# Minibinder mutations against a mycobacterial sulfur carrier protein

The target is a sulfur carrier protein from an unclassified Mycobacterium.

Target sequence: MSDTVGHDGPNGAGDDGPAVITVNGRRMWVGDNVTVALLLESLGCPARGVAVALNRAVLPRSAWQTKLSDGARLEVLTAVQDG

Starting minibinder: NKKKITKKEKKKIKKLFKEAYELIKKARKILKKLYKEAKSAEEKRKIYRLMLRVELLAAILYEAAEEEDEELAESVIKQLKRIIKILEN

Every structure and outcome here comes from a prediction model, and no binding was measured.

## Helix 2 and the target's strands

The first candidate is Leu56Phe. Binder Leu56, on helix 2, lies against target Ala51, Val52, Ala53, Val58, Glu75 and Leu77. The modelled interaction gets much weaker, with no reliable placement of the binder. A rigid aromatic ring probably cannot fit where leucine does, even though both are hydrophobic. The starting design remains the parent sequence, which changes only when a candidate beats it.

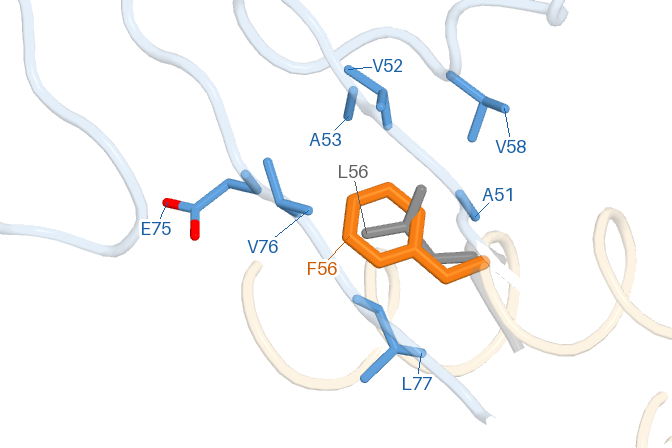
Leu56Phe near target Ala51, Ala53 and Leu77, with the old side chain gray, the new one orange and target residues blue. Dashes in these pictures mark polar contacts in a single prediction; some don't hold up in repeat predictions, and the text doesn't count them.

Next is Ile60Tyr + Leu72Ala. Ile60 covers target Gly49, Val50, Ala51, Leu77 and Ala79, while Leu72, on helix 3, shares Gly49 and Ala79. The pair underperforms badly in silico and yields no trustworthy complex. Tyrosine may crowd the surface while alanine leaves a gap, but their effects can't be separated.

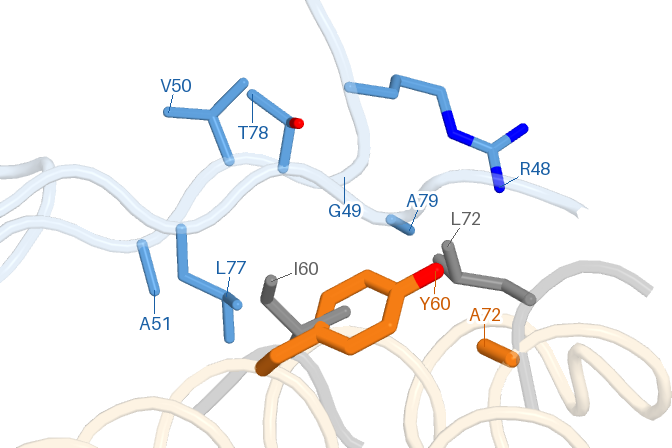
Ile60Tyr + Leu72Ala with target Gly49, Ala51, Leu77 and Ala79.

Arg53Asn + Leu56Glu changes Leu56 along with an arginine that forms a salt bridge to target Glu75 and rests on Leu77. It comes out far behind in the prediction, its pose uncertain. Plausibly, the loss of a positive partner and the burial of an acid near target Glu75 both hurt.

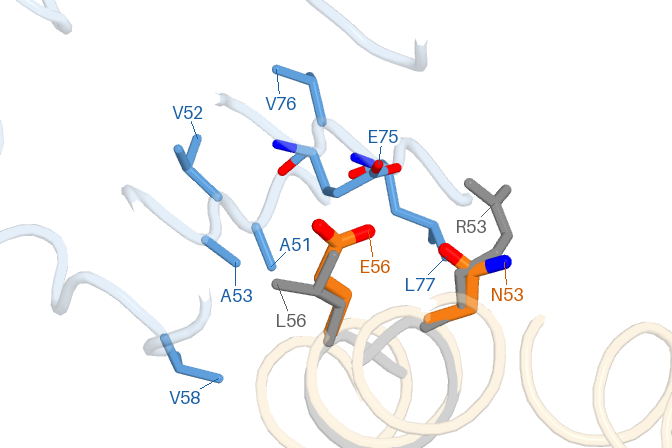
Arg53Asn + Leu56Glu laid onto the parent's pose, near target Ala53, Glu75 and Leu77.

Leu52Tyr + Ile60Met alters the residues on either side of Leu56: Leu52 touches target Ala53 and Arg56, and Ile60 reaches target Gly49 and Ala79. The modelled interaction weakens sharply, and the binder finds no convincing position. Both replacements are longer and may hold the helix off the strands.

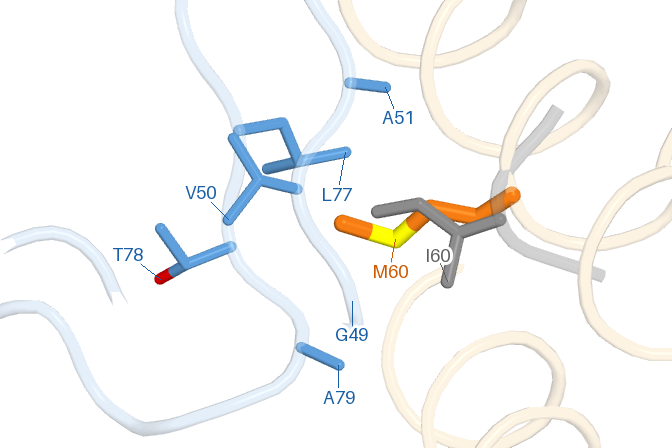
Ile60Met with target Gly49, Val50, Ala51 and Leu77.

Leu56Met + Ile60Leu + Leu72Tyr + Ser75Met changes three hydrophobic contacts and a helix 3 serine that hydrogen bonds to the backbone of target Ala79. This candidate falls far short of the parent in silico, without a dependable pose. Hydrophobic character alone seems insufficient, though no single mutation can be blamed.

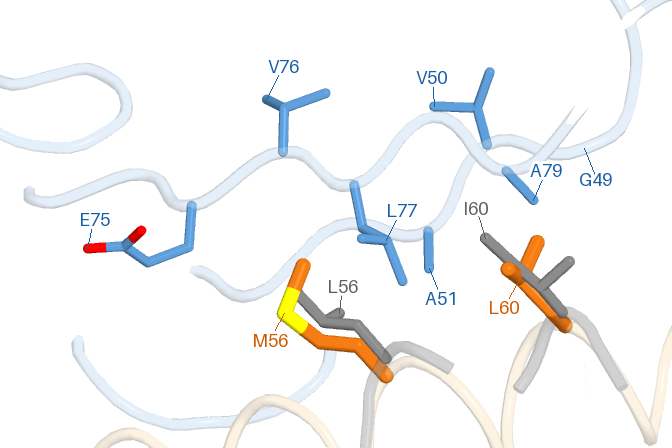
Leu56Met + Ile60Leu with target Val50, Ala51, Leu77 and Ala79.

Leu52Val + Leu56Tyr replaces both leucines that meet target Ala53. The prediction puts it far behind and cannot settle on a complex. Tyrosine probably has the same fitting problem as phenylalanine, and the shorter valine may add to it.

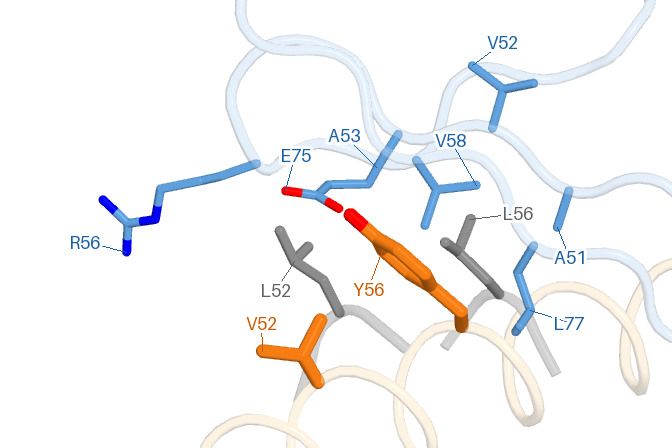
Leu52Val + Leu56Tyr with target Ala51, Ala53, Arg56 and Leu77.

Leu52Ala, by itself, trims the side chain lying on target Ala53 and Arg56. It underperforms in silico. The binder still docks, but Ala52 makes no consistent contact, suggesting that leucine's reach contributes to the interface.

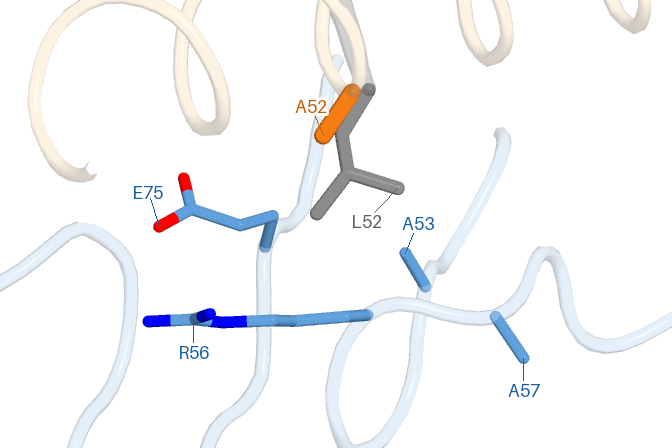
Leu52Ala with target Ala53, Arg56 and Glu75.

Arg53Lys + Ile60Met + Glu63Val + Leu72Ile touches the salt bridge to target Glu75, both contacts with target Ala79 from Ile60 and Leu72, and Glu63, which bonds to target Arg61 and the Gly49 backbone. The modelled interaction is much weaker, with no credible pose. Valine cannot make either of Glu63's polar bonds, which is one possible cause among several.

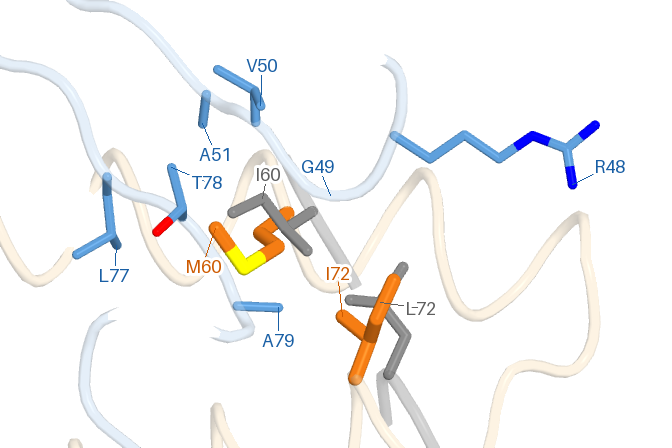
Ile60Met + Leu72Ile with target Gly49, Ala51, Leu77 and Ala79.

Leu56Ile + Leu57Pro swaps two neighbors that both lean on target Leu77. It trails by a wide margin in the prediction, and the docking is unresolved. Proline lacks the backbone NH that a helix needs, so it may distort helix 2; isoleucine's own effect is unknown.

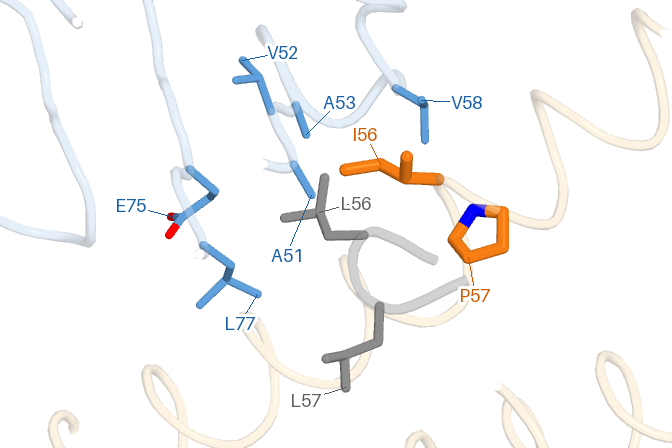
Leu56Ile + Leu57Pro with target Ala51, Ala53, Val58 and Leu77.

In Leu52Met + Glu55Ala + Leu57Glu + Asp69Glu, the old leucines touch target Ala53, Arg56 and Leu77, Glu55 grazes target Val58, and the loop residue Asp69 pairs with target Arg48. The set underperforms heavily in silico, again lacking a reliable pose. Putting a charge against target Leu77 is a reasonable suspect, but it isn't tested alone.

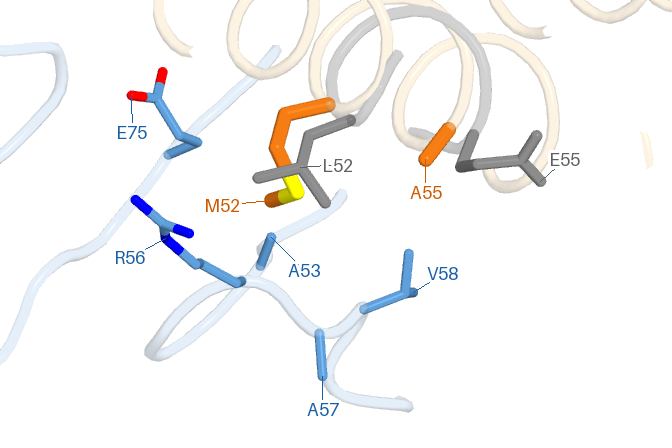
Leu52Met + Glu55Ala laid onto the parent's pose, near target Ala53, Arg56 and Val58.

Phe17Leu + Ala59Val combines a helix 1 residue that has no regular target contact with a helix 2 alanine that only brushes target Ala51. It comes out ahead in the prediction and becomes the parent sequence. Val59 now sits against target Ala51, although Glu63 loses its salt bridge to target Arg61. Filling that small gap is the likelier explanation, but Leu17, still away from the target, could act through the binder's fold.

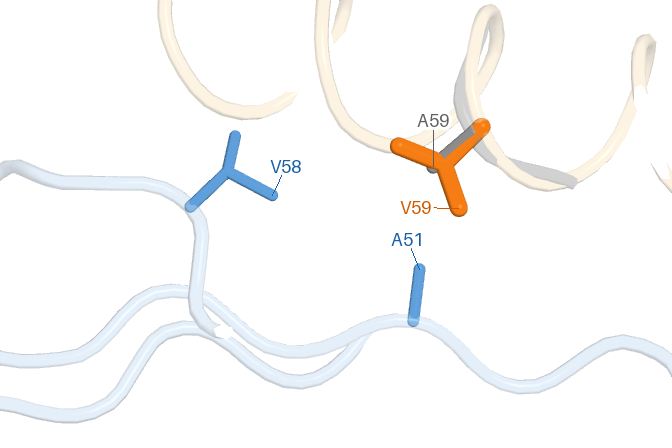
Ala59Val with target Ala51 and Val58.

Leu52Lys puts a charge in place of the leucine on target Ala53 and Arg56. The modelled interaction gets much weaker. Lys52 forms a salt bridge with target Glu75, and Glu63 regains target Arg61. However, binder Arg49 loses its bonds to target Glu75 and the Asn24 backbone, and binder Arg53 leaves target Leu77. Lysine seems to displace an existing partner of Glu75 while giving up leucine's packing.

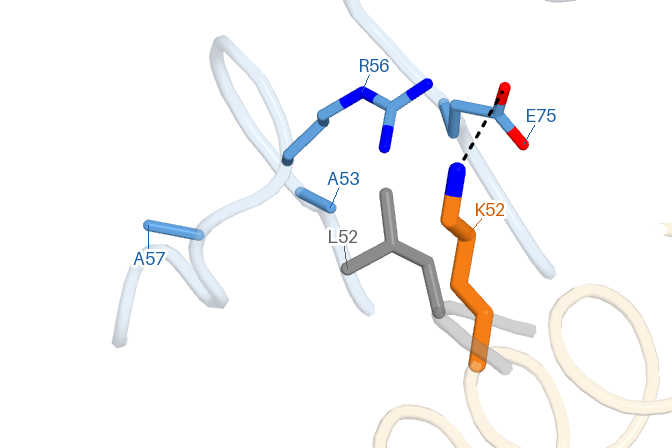
Leu52Lys with target Ala53, Arg56 and Glu75.

## Around the target's Arg48 and Ala79 loops

Glu63Gln + Asp69Gly removes two acids. In this parent, Glu63 lies against target Arg48 and bonds to the Gly49 backbone, while Asp69 forms a salt bridge with Arg48. The candidate underperforms in silico. Gln63 hydrogen bonds to the backbone of target Gly49 and Val50, but Gly69 makes no lasting contact. Leu72 also loses target Ala79, and binder Arg49 loses target Asn24. The extra hydrogen bond apparently does not make up for less negative charge near target Arg48.

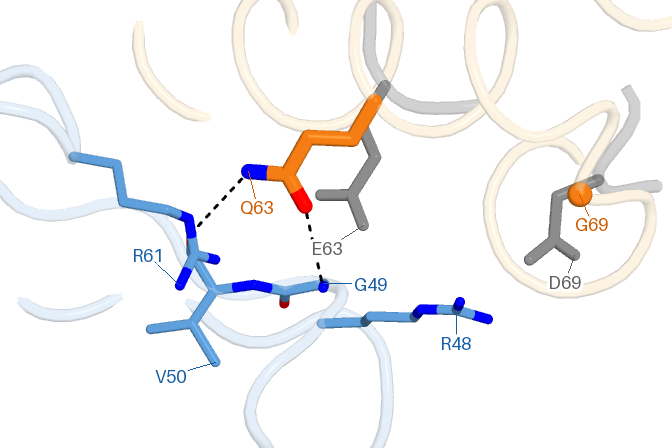
Glu63Gln + Asp69Gly with target Arg48, Gly49, Val50 and Arg61.

Then comes Ile60Val + Glu67Asp + Asp69Glu + Leu72Tyr. Ile60 and Leu72 share target Gly49 and Ala79, Glu67 has no stable contact, and Asp69 holds target Arg48. The modelled interaction gets stronger, and all four are carried forward.

Val60 keeps only target Gly49, while Tyr72 spreads over target Arg48, Gly49, Ala79 and Val80. Glu69 lets go of target Arg48, but Asp67 and the unchanged Glu66 both pair with it, and Glu63 recovers target Arg61. Binder Arg49 and Arg53 lose target Asn24 and Leu77, respectively. The added salt bridges and broader coverage may explain the gain, though no mutation is isolated. Leu72Tyr also appeared in a much weaker candidate, so its company matters.

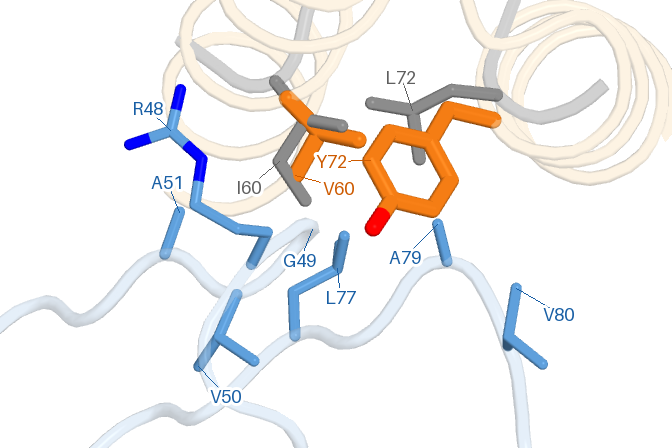
Ile60Val + Leu72Tyr with target Arg48, Gly49, Ala79 and Val80.

Val60Gly + Gln79Thr replaces the valine on target Gly49 and a helix 3 glutamine that hydrogen bonds to the backbone of target Thr78. It lands far behind in the prediction, with no well-defined complex. Glycine removes the side chain and may loosen the helix, while threonine may be too short to keep the bond.

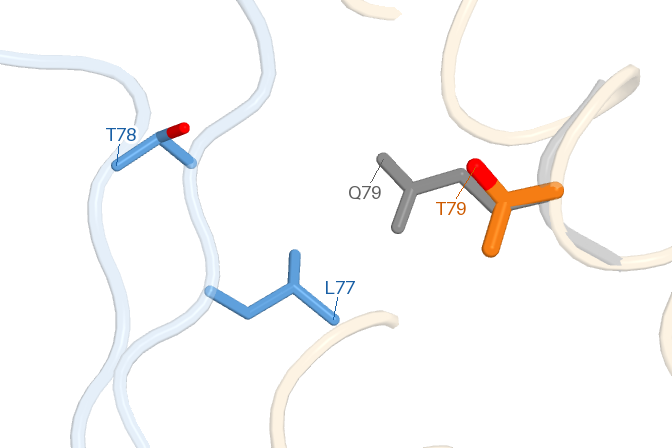
Gln79Thr laid onto the parent's pose, near target Leu77 and Thr78.

Asn1Ser + Tyr72Glu changes the N-terminal residue, which has no persistent target contact, and the ring covering target Arg48, Gly49, Ala79 and Val80. It performs about the same in silico, so the parent stays. Ser1 makes no steady contact either. Glu72 touches target Ala79 and pairs with Arg48, as Glu69 now does too, while Glu66 loses Arg48 and Glu63 loses its Arg48 packing and Gly49 bond. The acids seem to be trading places around one arginine.

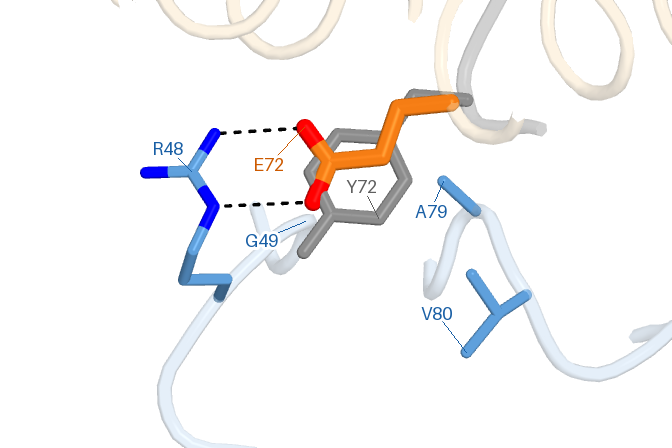
Tyr72Glu with target Arg48, Gly49, Ala79 and Val80.

## The target's Arg56 side and the interface edges

Arg45Glu reverses the charge of a helix 2 residue that has no consistent contact with the target. It outperforms the parent in silico and takes its place. Glu45 forms salt bridges with target Arg56 and Arg73, although binder Arg49 now sits near the like-charged Arg73. With only one mutation involved, the gain belongs to this position, most likely because an acid complements the two target arginines.

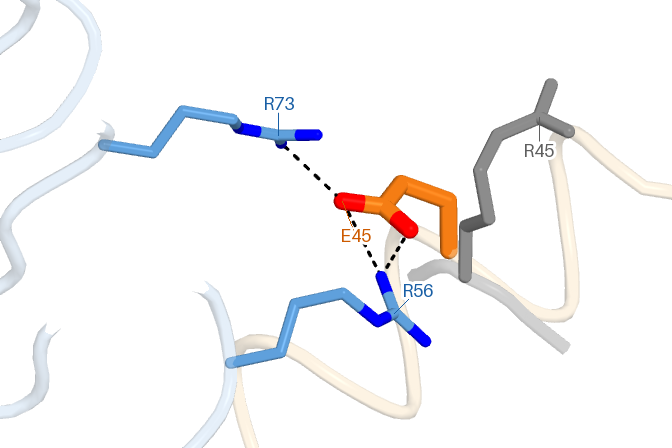
Arg45Glu with target Arg56 and Arg73.

Leu52Ile + Val60Ala alters the contacts with target Ala53 and Arg56 at one position and target Gly49 at the other. The modelled interaction becomes much weaker. Ile52 touches target Arg56 and Glu75 but no longer Ala53, and Ala60 only skims target Leu77 and Ala79. Glu63's packing and Glu66's salt bridge with target Arg48 are lost, though binder Arg49 moves away from target Arg73 and bonds to the Asn24 backbone. Poorer packing on both sides of Leu56 probably shifts the helix.

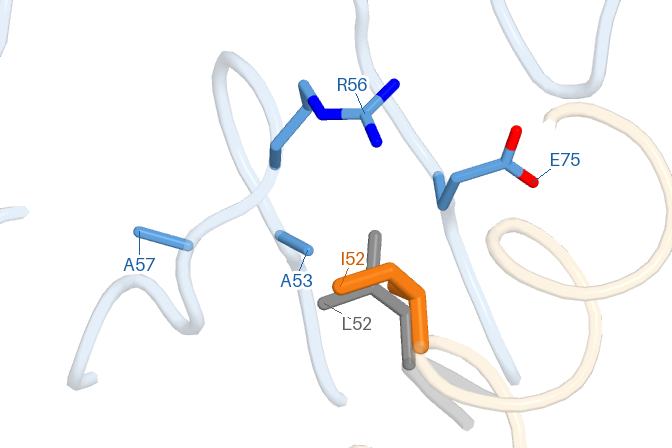
Leu52Ile with target Ala53, Arg56 and Glu75.

Tyr48His + Ser75Gly replaces two residues that each touch a target residue and hydrogen bond to its backbone: Arg56 for the tyrosine, Ala79 for the serine. The prediction comes out roughly level, and neither mutation is kept. His48 still lies against target Arg56 and hydrogen bonds to it. Gly75 hardly reaches target Ala79, but Val60 and Gln79 pick up contacts there, which may compensate.

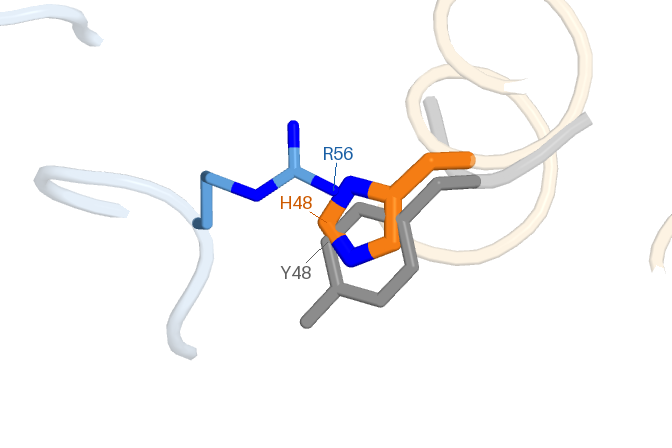
Tyr48His with target Arg56.

## What this target wants from a binder

The best design is the Arg45Glu candidate, which carries Phe17Leu + Arg45Glu + Ala59Val + Ile60Val + Glu67Asp + Asp69Glu + Leu72Tyr. It comes out far ahead of the starting design in the prediction, with a confidently modelled interface.

Final sequence: NKKKITKKEKKKIKKLLKEAYELIKKARKILKKLYKEAKSAEEKEKIYRLMLRVELLAVVLYEAAEDEEEEYAESVIKQLKRIIKILEN

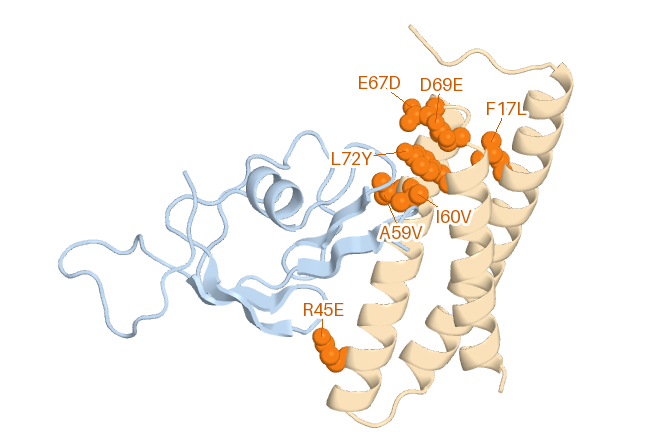
The final complex, with the target pale blue, the binder pale orange and side chains that differ from the start as orange spheres.

The predictions favor a closely fitted aliphatic stripe along helix 2, facing target Ala51, Ala53 and Leu77. Binder Leu56 is its center, supported by Leu52 and Leu57. Every candidate that changes Leu52 or Leu56 does worse, although only Leu56Phe, Leu52Ala and Leu52Lys are tested alone. Valine suits positions 59 and 60 in the combinations tried.

Around that stripe, the predictions favor matching charges. Binder Glu45 faces target Arg56 and Arg73, while Glu63, Glu66 and Asp67 surround target Arg48, with Glu63 also reaching Arg61. Binder Arg49 and Arg53 pair with target Glu75.

At the edges, binder Tyr48, Ser75 and Gln79 bond to the target's backbone, and Tyr72 covers its Arg48 and Ala79 loops. Positions 48, 72 and 75 look more forgiving, with histidine, glutamate and glycine tolerated in their respective pairs.

The predictions argue against an aromatic ring at binder position 56, a short or positively charged residue at 52, and stripping acids from around target Arg48. With less certainty, since these come only in combinations, they also disfavor acids or proline within the stripe, and anything at position 60 bulkier than isoleucine or smaller than valine.